Side-chain requirements of a minibinder against region 4 of Amycolatopsis sigma-70

The site considered here, on region 4 of sigma-70 from Amycolatopsis, poses a problem of mixed chemistry. Aromatic and aliphatic side chains lie among arginines and carboxylates, across helices, strands and an N-terminal loop. A binder must cover the nonpolar surface without stripping water from charges that it cannot pair.

Target sequence: MRFPAFTVTVTREAGQWIAKTVDGVEAAGEFKRFPDVDPGMRKVIANLTGLPPERFYLRWRYEFEDQDATDLVLQYQEAHRIAEDVAEWREGVRARLVATLNGQLSQRAIADLLGLSHQRVNQLARGTALEAADVVKPGRWVPL

Starting design, a helical minibinder of 86 residues: SKEELEEFVEELEEAVKEMEKALKEAKKEKDEVAGFLLRGFLKVIFKAILGFALLRAQDFLDSEDDELMERVDELIEQMKKLIKQL

Predicted starting complex, target first:
Amino acid sequence: MRFPAFTVTVTREAGQWIAKTVDGVEAAGEFKRFPDVDPGMRKVIANLTGLPPERFYLRWRYEFEDQDATDLVLQYQEAHRIAEDVAEWREGVRARLVATLNGQLSQRAIADLLGLSHQRVNQLARGTALEAADVVKPGRWVPL
Amino acid sequence: SKEELEEFVEELEEAVKEMEKALKEAKKEKDEVAGFLLRGFLKVIFKAILGFALLRAQDFLDSEDDELMERVDELIEQMKKLIKQL
């Protein structure tokens, strides 16, 4: 069975993000912070429809006064997500490099090689909790 | 249009086949360092492919062709499964 889809229009009023479904289900929400819009609306729609929040599509529209910014916002969100994924990849390679060279080169030499501070190399070599902490899920901006 | 949706499904099928091929080739890599680097690169590429597939799918959410859209759903879910194997 195909996944259902709900079109949600986002506007900005009185310092709030306003999200409303266009058809199908009647769902609406007001949000102070934009990152809360997608998960908030998924929760509302999931409760109203009985569907799991991951089993339907949201088609986002962004309309600000007389401007339809949908295509630009969607393109930016995708570009931003890709940039975050590339940055995560770079960090993984960098950490592996430090781990590989530690013990072969001094930490100062590794820092010089990689263009990093000595403190940063030391953190990476120790595998600190900050480097082992949960990766923040970048998909918060993706409409699915 | 139905023609555009059929083309999209064909594109998704081809993308999944290429992703499966790349994953299979990556699994053949015996060198630990090369394997780590290859999987990292593929994860970025596969997530980008999935992201563009999801964005393009929005163009067809109003379609009345349930069979083709069920196929779209299946292919998107397969992409997610392939990403999890990396």

All structures and effects on binding are computed rather than measured, and may be mistaken. Each variant is made from the current lead, the best design up to that point, and compared with it. Residues belong to the binder unless assigned to the target.

(1) The variant with leucine in place of Phe60, in helix 2, is predicted to be less able to bind the target. Phe60 only grazes target Arg2, while leucine makes no lasting contact and the binder shifts position. So marginal a contact hardly explains the loss, and the ring may instead support the binder's own structure.

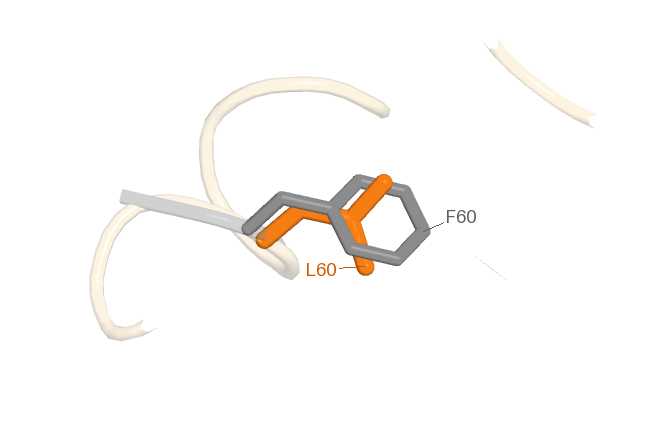
Leucine in place of Phe60, with no target residue near enough to draw; close-ups show old side chains in gray, new ones in orange and target residues in blue. Only one of the repeated predictions is pictured each time, with dashes for its possible hydrogen bonds; some don't hold up in repeat predictions, and the text doesn't count them.

(2) Introducing asparagine in place of Leu61, at the end of helix 2, greatly loosens the modelled grip on the target. Leu61 rests against target Ala5, Tyr57 and Arg59 and makes a backbone hydrogen bond with target Arg2. With asparagine, no reliable bound arrangement emerges, plausibly because a polar amide is costly to bury against these strands.

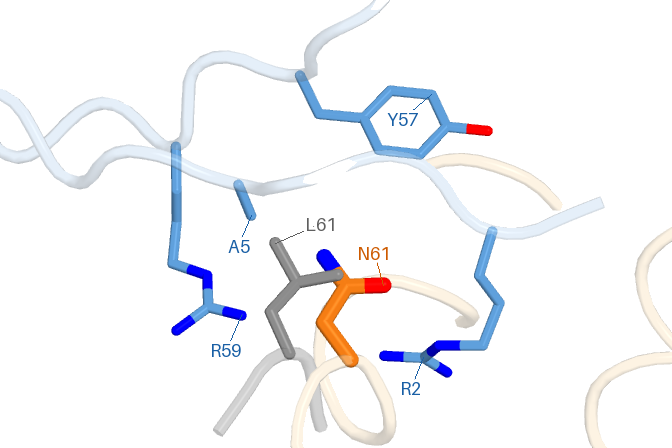
Asparagine in place of Leu61, with target Arg2, Ala5, Tyr57 and Arg59.

(3) The binder bearing isoleucine in place of Leu61 is expected to stick less well than the current lead. Of leucine's partners, only target Ala5 remains. The binder shifts, parting Glu70 from target Met1 and Asp73 from target Phe3. Since both isomers are hydrophobic, the position appears to select for shape as well.

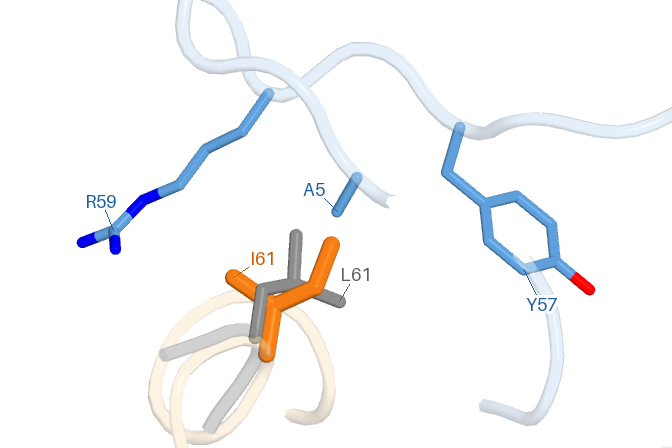
Isoleucine in place of Leu61, with target Ala5, Tyr57 and Arg59.

(4) Threonine in place of Val33, early in helix 2, is predicted to leave the binder better able to bind. Both residues merely brush target Arg96, so the contacts do not explain the gain, although a hydroxyl may suit these charged surroundings better than a methyl group. This variant becomes the current lead.

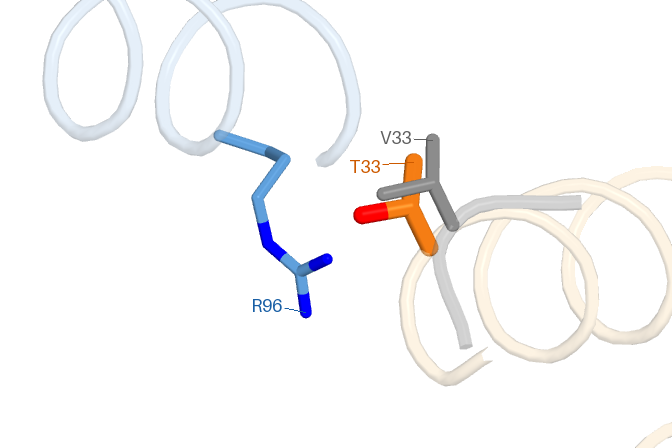
Threonine in place of Val33, with target Arg96.

(5) Putting isoleucine in place of Val44, midway along helix 2, loosens the computed grip. Valine lies against target Val86 and Trp89, and isoleucine keeps both while also reaching target Asp85. The extra carbon may crowd a close fit or shield the carboxylate from water, so added contact need not be a benefit.

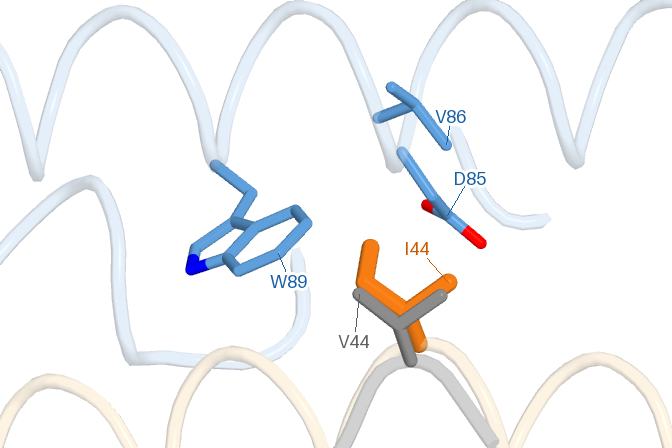
Isoleucine in place of Val44, with target Asp85, Val86 and Trp89.

(6) The binder bearing lysine in place of both Leu37 and Gln58 in helix 2, and aspartate in place of Glu70 in helix 3, is predicted to stick far worse than the current lead. Beforehand, Leu37 skims target Trp89 and Val93, Gln58 skims target Arg59 and Leu74, and Glu70 lies against target Met1 and Arg2. The variant cannot be placed on the target with confidence. Positive charge beside nonpolar residues or an arginine could be responsible, but the swaps cannot be separated.

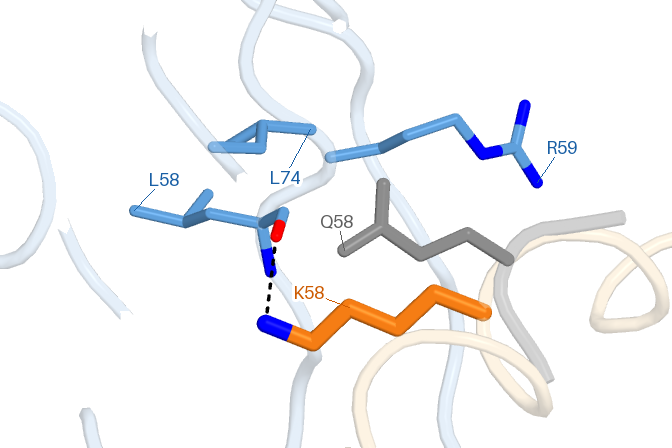
Lysine in place of Gln58, with target Leu58, Arg59 and Leu74.

(7) The variant with tyrosine in place of Gly51, in helix 2, is expected to be much less able to bind. Glycine scarcely meets target Glu78 and Arg81, whereas tyrosine presses against both and hydrogen-bonds to target Asp85. Neighbouring Phe52, however, loses target Ile82. The absence of a side chain probably lets the helices approach closely.

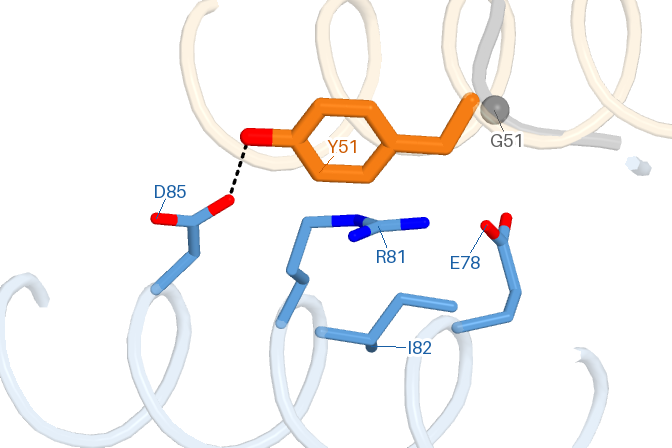
Tyrosine in place of Gly51, with target Glu78, Arg81, Ile82 and Asp85.

(8) Combining leucine in place of Phe52 (helix 2), leucine in place of Glu64 (the following loop) and alanine in place of Asp66 (helix 3) weakens the predicted grip. Phe52 covers target Glu78 and Ile82, but leucine hardly reaches the former. Target Arg2 loses its salt bridge with Asp66, its backbone hydrogen bond with Leu61, its packing with Glu70 and a faint contact with Glu64. The hydrogen bond from Asp73 to target Phe3 also goes. Together, these losses seem to outweigh new packing between Lys47 and target Asp85.

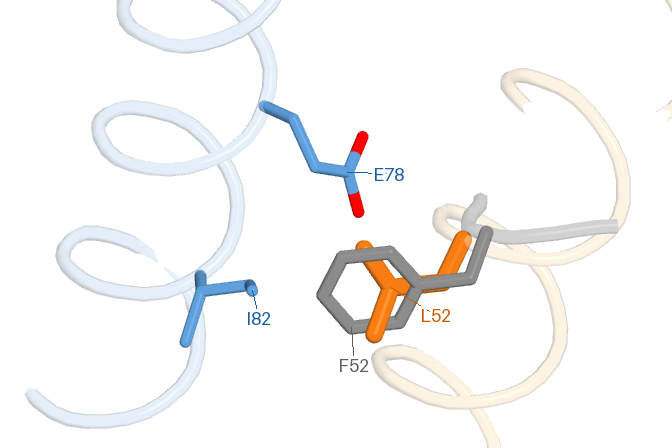
Leucine in place of Phe52, with target Glu78 and Ile82.

(9) The binder bearing serine in place of Glu32 and leucine in place of Phe36 in helix 2, with proline in place of Asp73 in helix 3, is computed to stick far worse than the current lead. Serine forfeits a salt bridge to target Arg96, and leucine keeps that arginine but loses target Val93. Asp73 nestles among target Arg2, Phe3 and Tyr57, hydrogen-bonding to the phenylalanine's backbone and to the tyrosine. Proline does none of this and may distort helix 3, where Asp66 and Glu70 also lose packing, although its share of the outcome is not isolated.

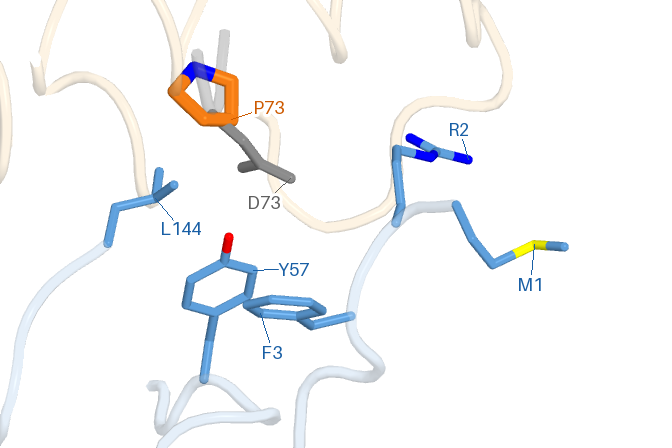
Proline in place of Asp73, with target Met1, Arg2, Phe3, Tyr57 and Leu144.

(10) Glutamate in place of Phe36 and tyrosine in place of Gln58 in helix 2, with tryptophan in place of Ser63 in the loop, are predicted to leave the binder far less able to bind. Glutamate trades packing against target Val93 and Arg96 for a salt bridge to that arginine, which gains contact with Thr33 but loses its bridge to Glu32. Tyrosine lies against target Arg59 and Leu74 and hydrogen-bonds to the backbone of target Leu58. Tryptophan preserves the backbone hydrogen bond with target Arg2, though Asp66 no longer packs there. One reading is that nonpolar cover is surrendered for a salt bridge that merely replaces another.

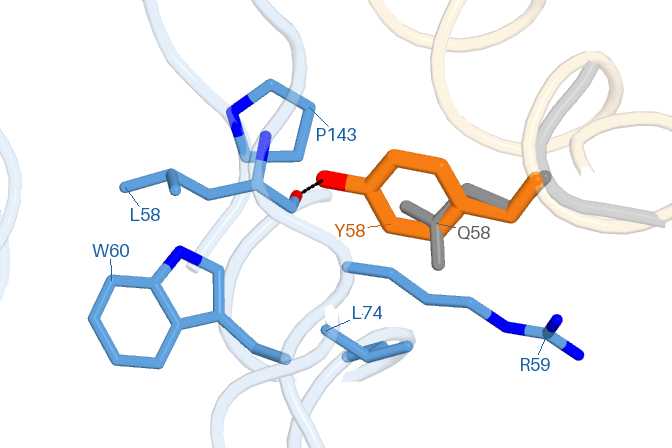
Tyrosine in place of Gln58, with target Leu58, Arg59, Trp60, Leu74 and Pro143.

(11) Introducing glutamate in place of Phe41 and valine in place of Leu54 in helix 2, with isoleucine in place of Met69 in helix 3, loosens the modelled grip. Positions 41 and 69 still meet target Trp89 and Arg2 respectively, while position 54 exchanges a glancing contact with target Tyr57 for packing against target Trp141. The binder shifts, Lys47 settles against target Asp85, and Asp73 loses its hydrogen bond to target Phe3. That loss, or a carboxylate against an indole, may contribute.

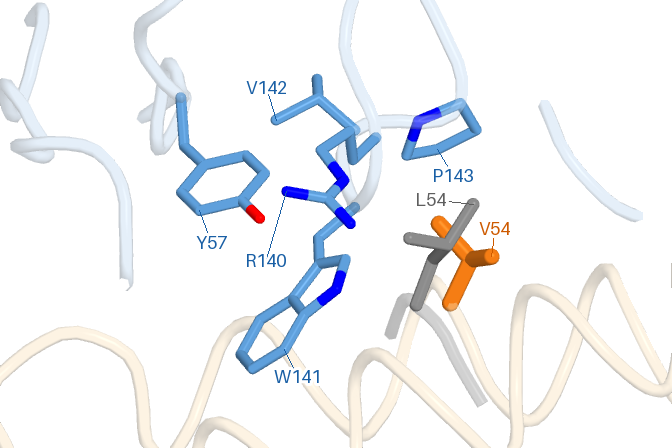
Valine in place of Leu54, with target Tyr57, Arg140, Trp141, Val142 and Pro143.

(12) The binder bearing glutamate in place of Lys2 in helix 1, with arginine in place of Lys47 and histidine in place of Asp59 in helix 2, is expected to stick better than the current lead. Positions 2 and 59 make no persistent target contact before or after. Arginine retains lysine's salt bridge to target Asp85, adds packing against target Asp85 and Trp141, and makes a backbone hydrogen bond with target Arg81, despite the proximity of like charges. It is the likeliest contributor, though untested alone. All three swaps are carried forward.

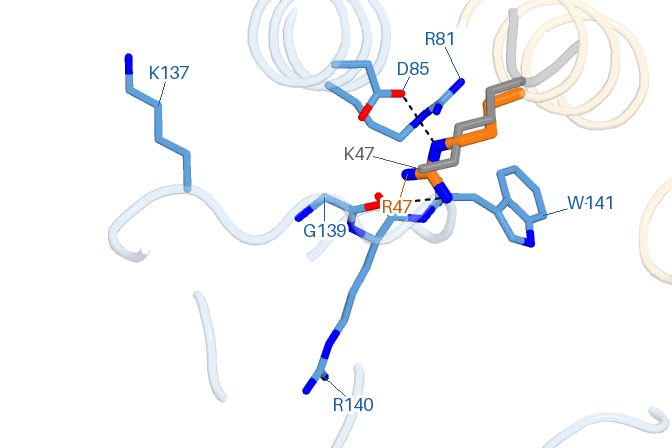
Arginine in place of Lys47, with target Arg81, Asp85, Lys137, Gly139, Arg140 and Trp141.

(13) The variant with leucine in place of Ala57, in helix 2, is predicted to be better able to bind. Alanine has no stable partner on the target, whereas leucine reaches target Tyr57. The longer side chain presumably extends the nonpolar patch beside Leu61. The swap joins the current lead.

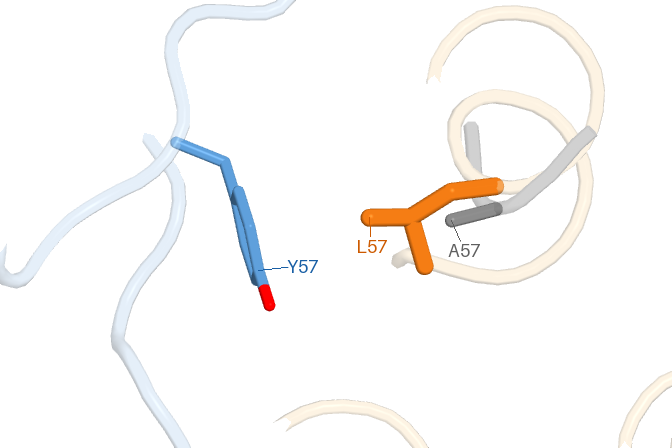
Leucine in place of the binder's Ala57, with the target's Tyr57.

(14) Putting serine in place of Glu32 on its own leaves the computed grip about unchanged. The salt bridge to target Arg96 gives way to a fleeting contact, perhaps at little cost because water competes for both charges. This suggests that the loss in variant 9 arises mainly from its other swaps. The current lead keeps Glu32.

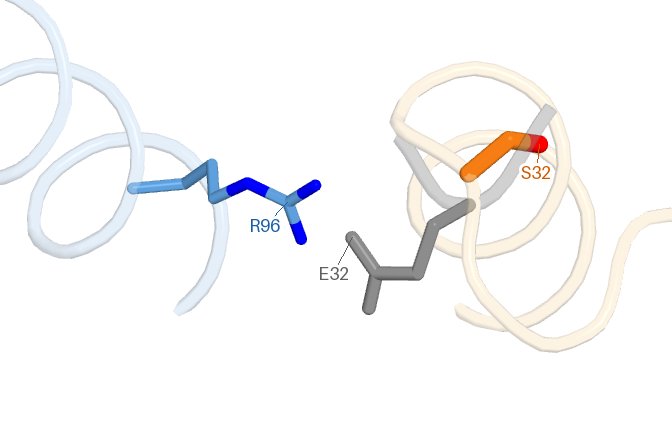
Serine in place of Glu32, with target Arg96.

(15) The binder bearing isoleucine in place of Phe41 is expected to stick about as well as the current lead. Either side chain lies against target Trp89, so nonpolar bulk appears sufficient without an aromatic ring. Phe41 is retained.

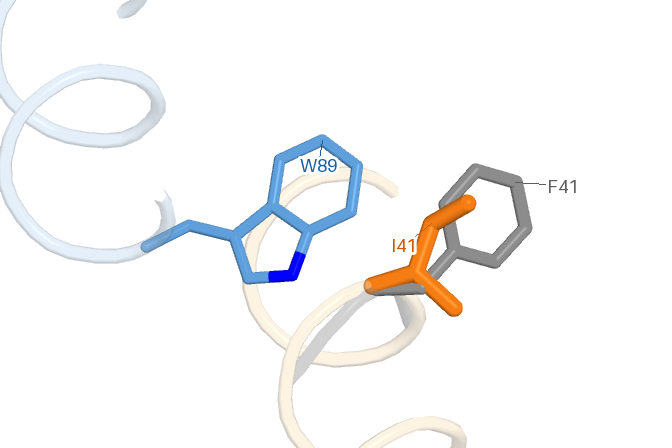
Isoleucine in place of Phe41, with target Trp89.

(16) The variant with glutamine in place of both Glu32 and Thr33, and arginine in place of Asp73, is predicted to be far less able to bind. Target Arg96 loses its salt bridge with Glu32 and the hydrogen bond that Thr33 makes in the current lead. Arg73 still touches target Phe3 and Tyr57 but hydrogen-bonds to neither, and Leu61 and Ser63 lose their backbone bonds to target Arg2. Arg47 moves away from the charge of target Arg81 and pairs with target Glu88. Charge reversal beside target Arg2 is a plausible cause, though not an isolated one.

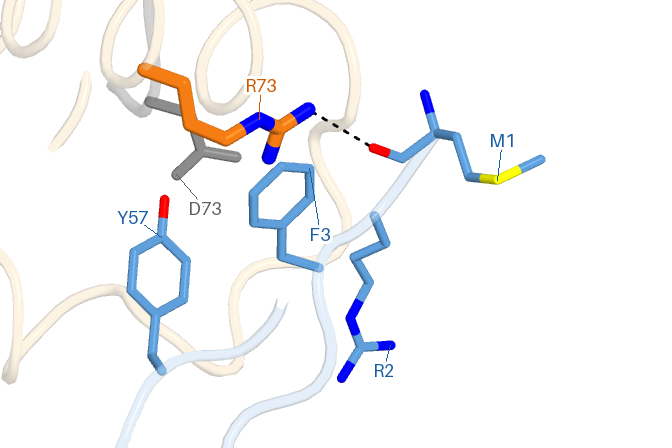
Arginine in place of Asp73, with target Met1, Arg2, Phe3 and Tyr57.

The best design overall is variant 13, which carries Glu2, Thr33, Arg47, Leu57 and His59. Its interface is modelled with confidence, and it is predicted to bind far better than the starting design.

Final sequence: SEEELEEFVEELEEAVKEMEKALKEAKKEKDETAGFLLRGFLKVIFRAILGFALLRLQHFLDSEDDELMERVDELIEQMKKLIKQL

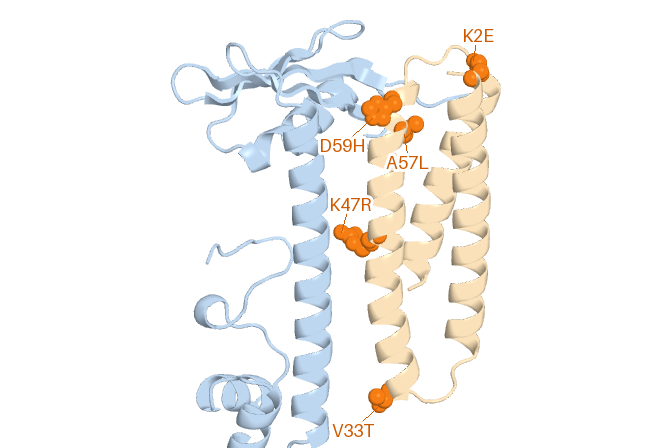
The final complex, with the target in pale blue, the binder in pale orange and side chains that differ from the start as orange spheres.

The predictions favor a closely fitted, largely nonpolar face on helix 2. Against the target's strands, they prefer leucine at binder positions 57 and 61. Along its helical surface, they prefer compact Val44 and Gly51, and accept either phenylalanine or isoleucine at position 41. Threonine is favored over valine at position 33, near target Arg96.

Combined swaps give less direct support to Phe36 and Phe52 as nonpolar cover, to Arg47 opposite target Asp85, and to Asp66 and Asp73 as acidic partners for the target's N-terminal loop. The salt bridge from Glu32 appears dispensable. The predictions disfavor added bulk at positions 44 and 51, a polar or beta-branched residue at 61 and, more tentatively, proline or positive charge at 73. New contacts seem most useful where they leave the existing packing and hydrogen bonds intact.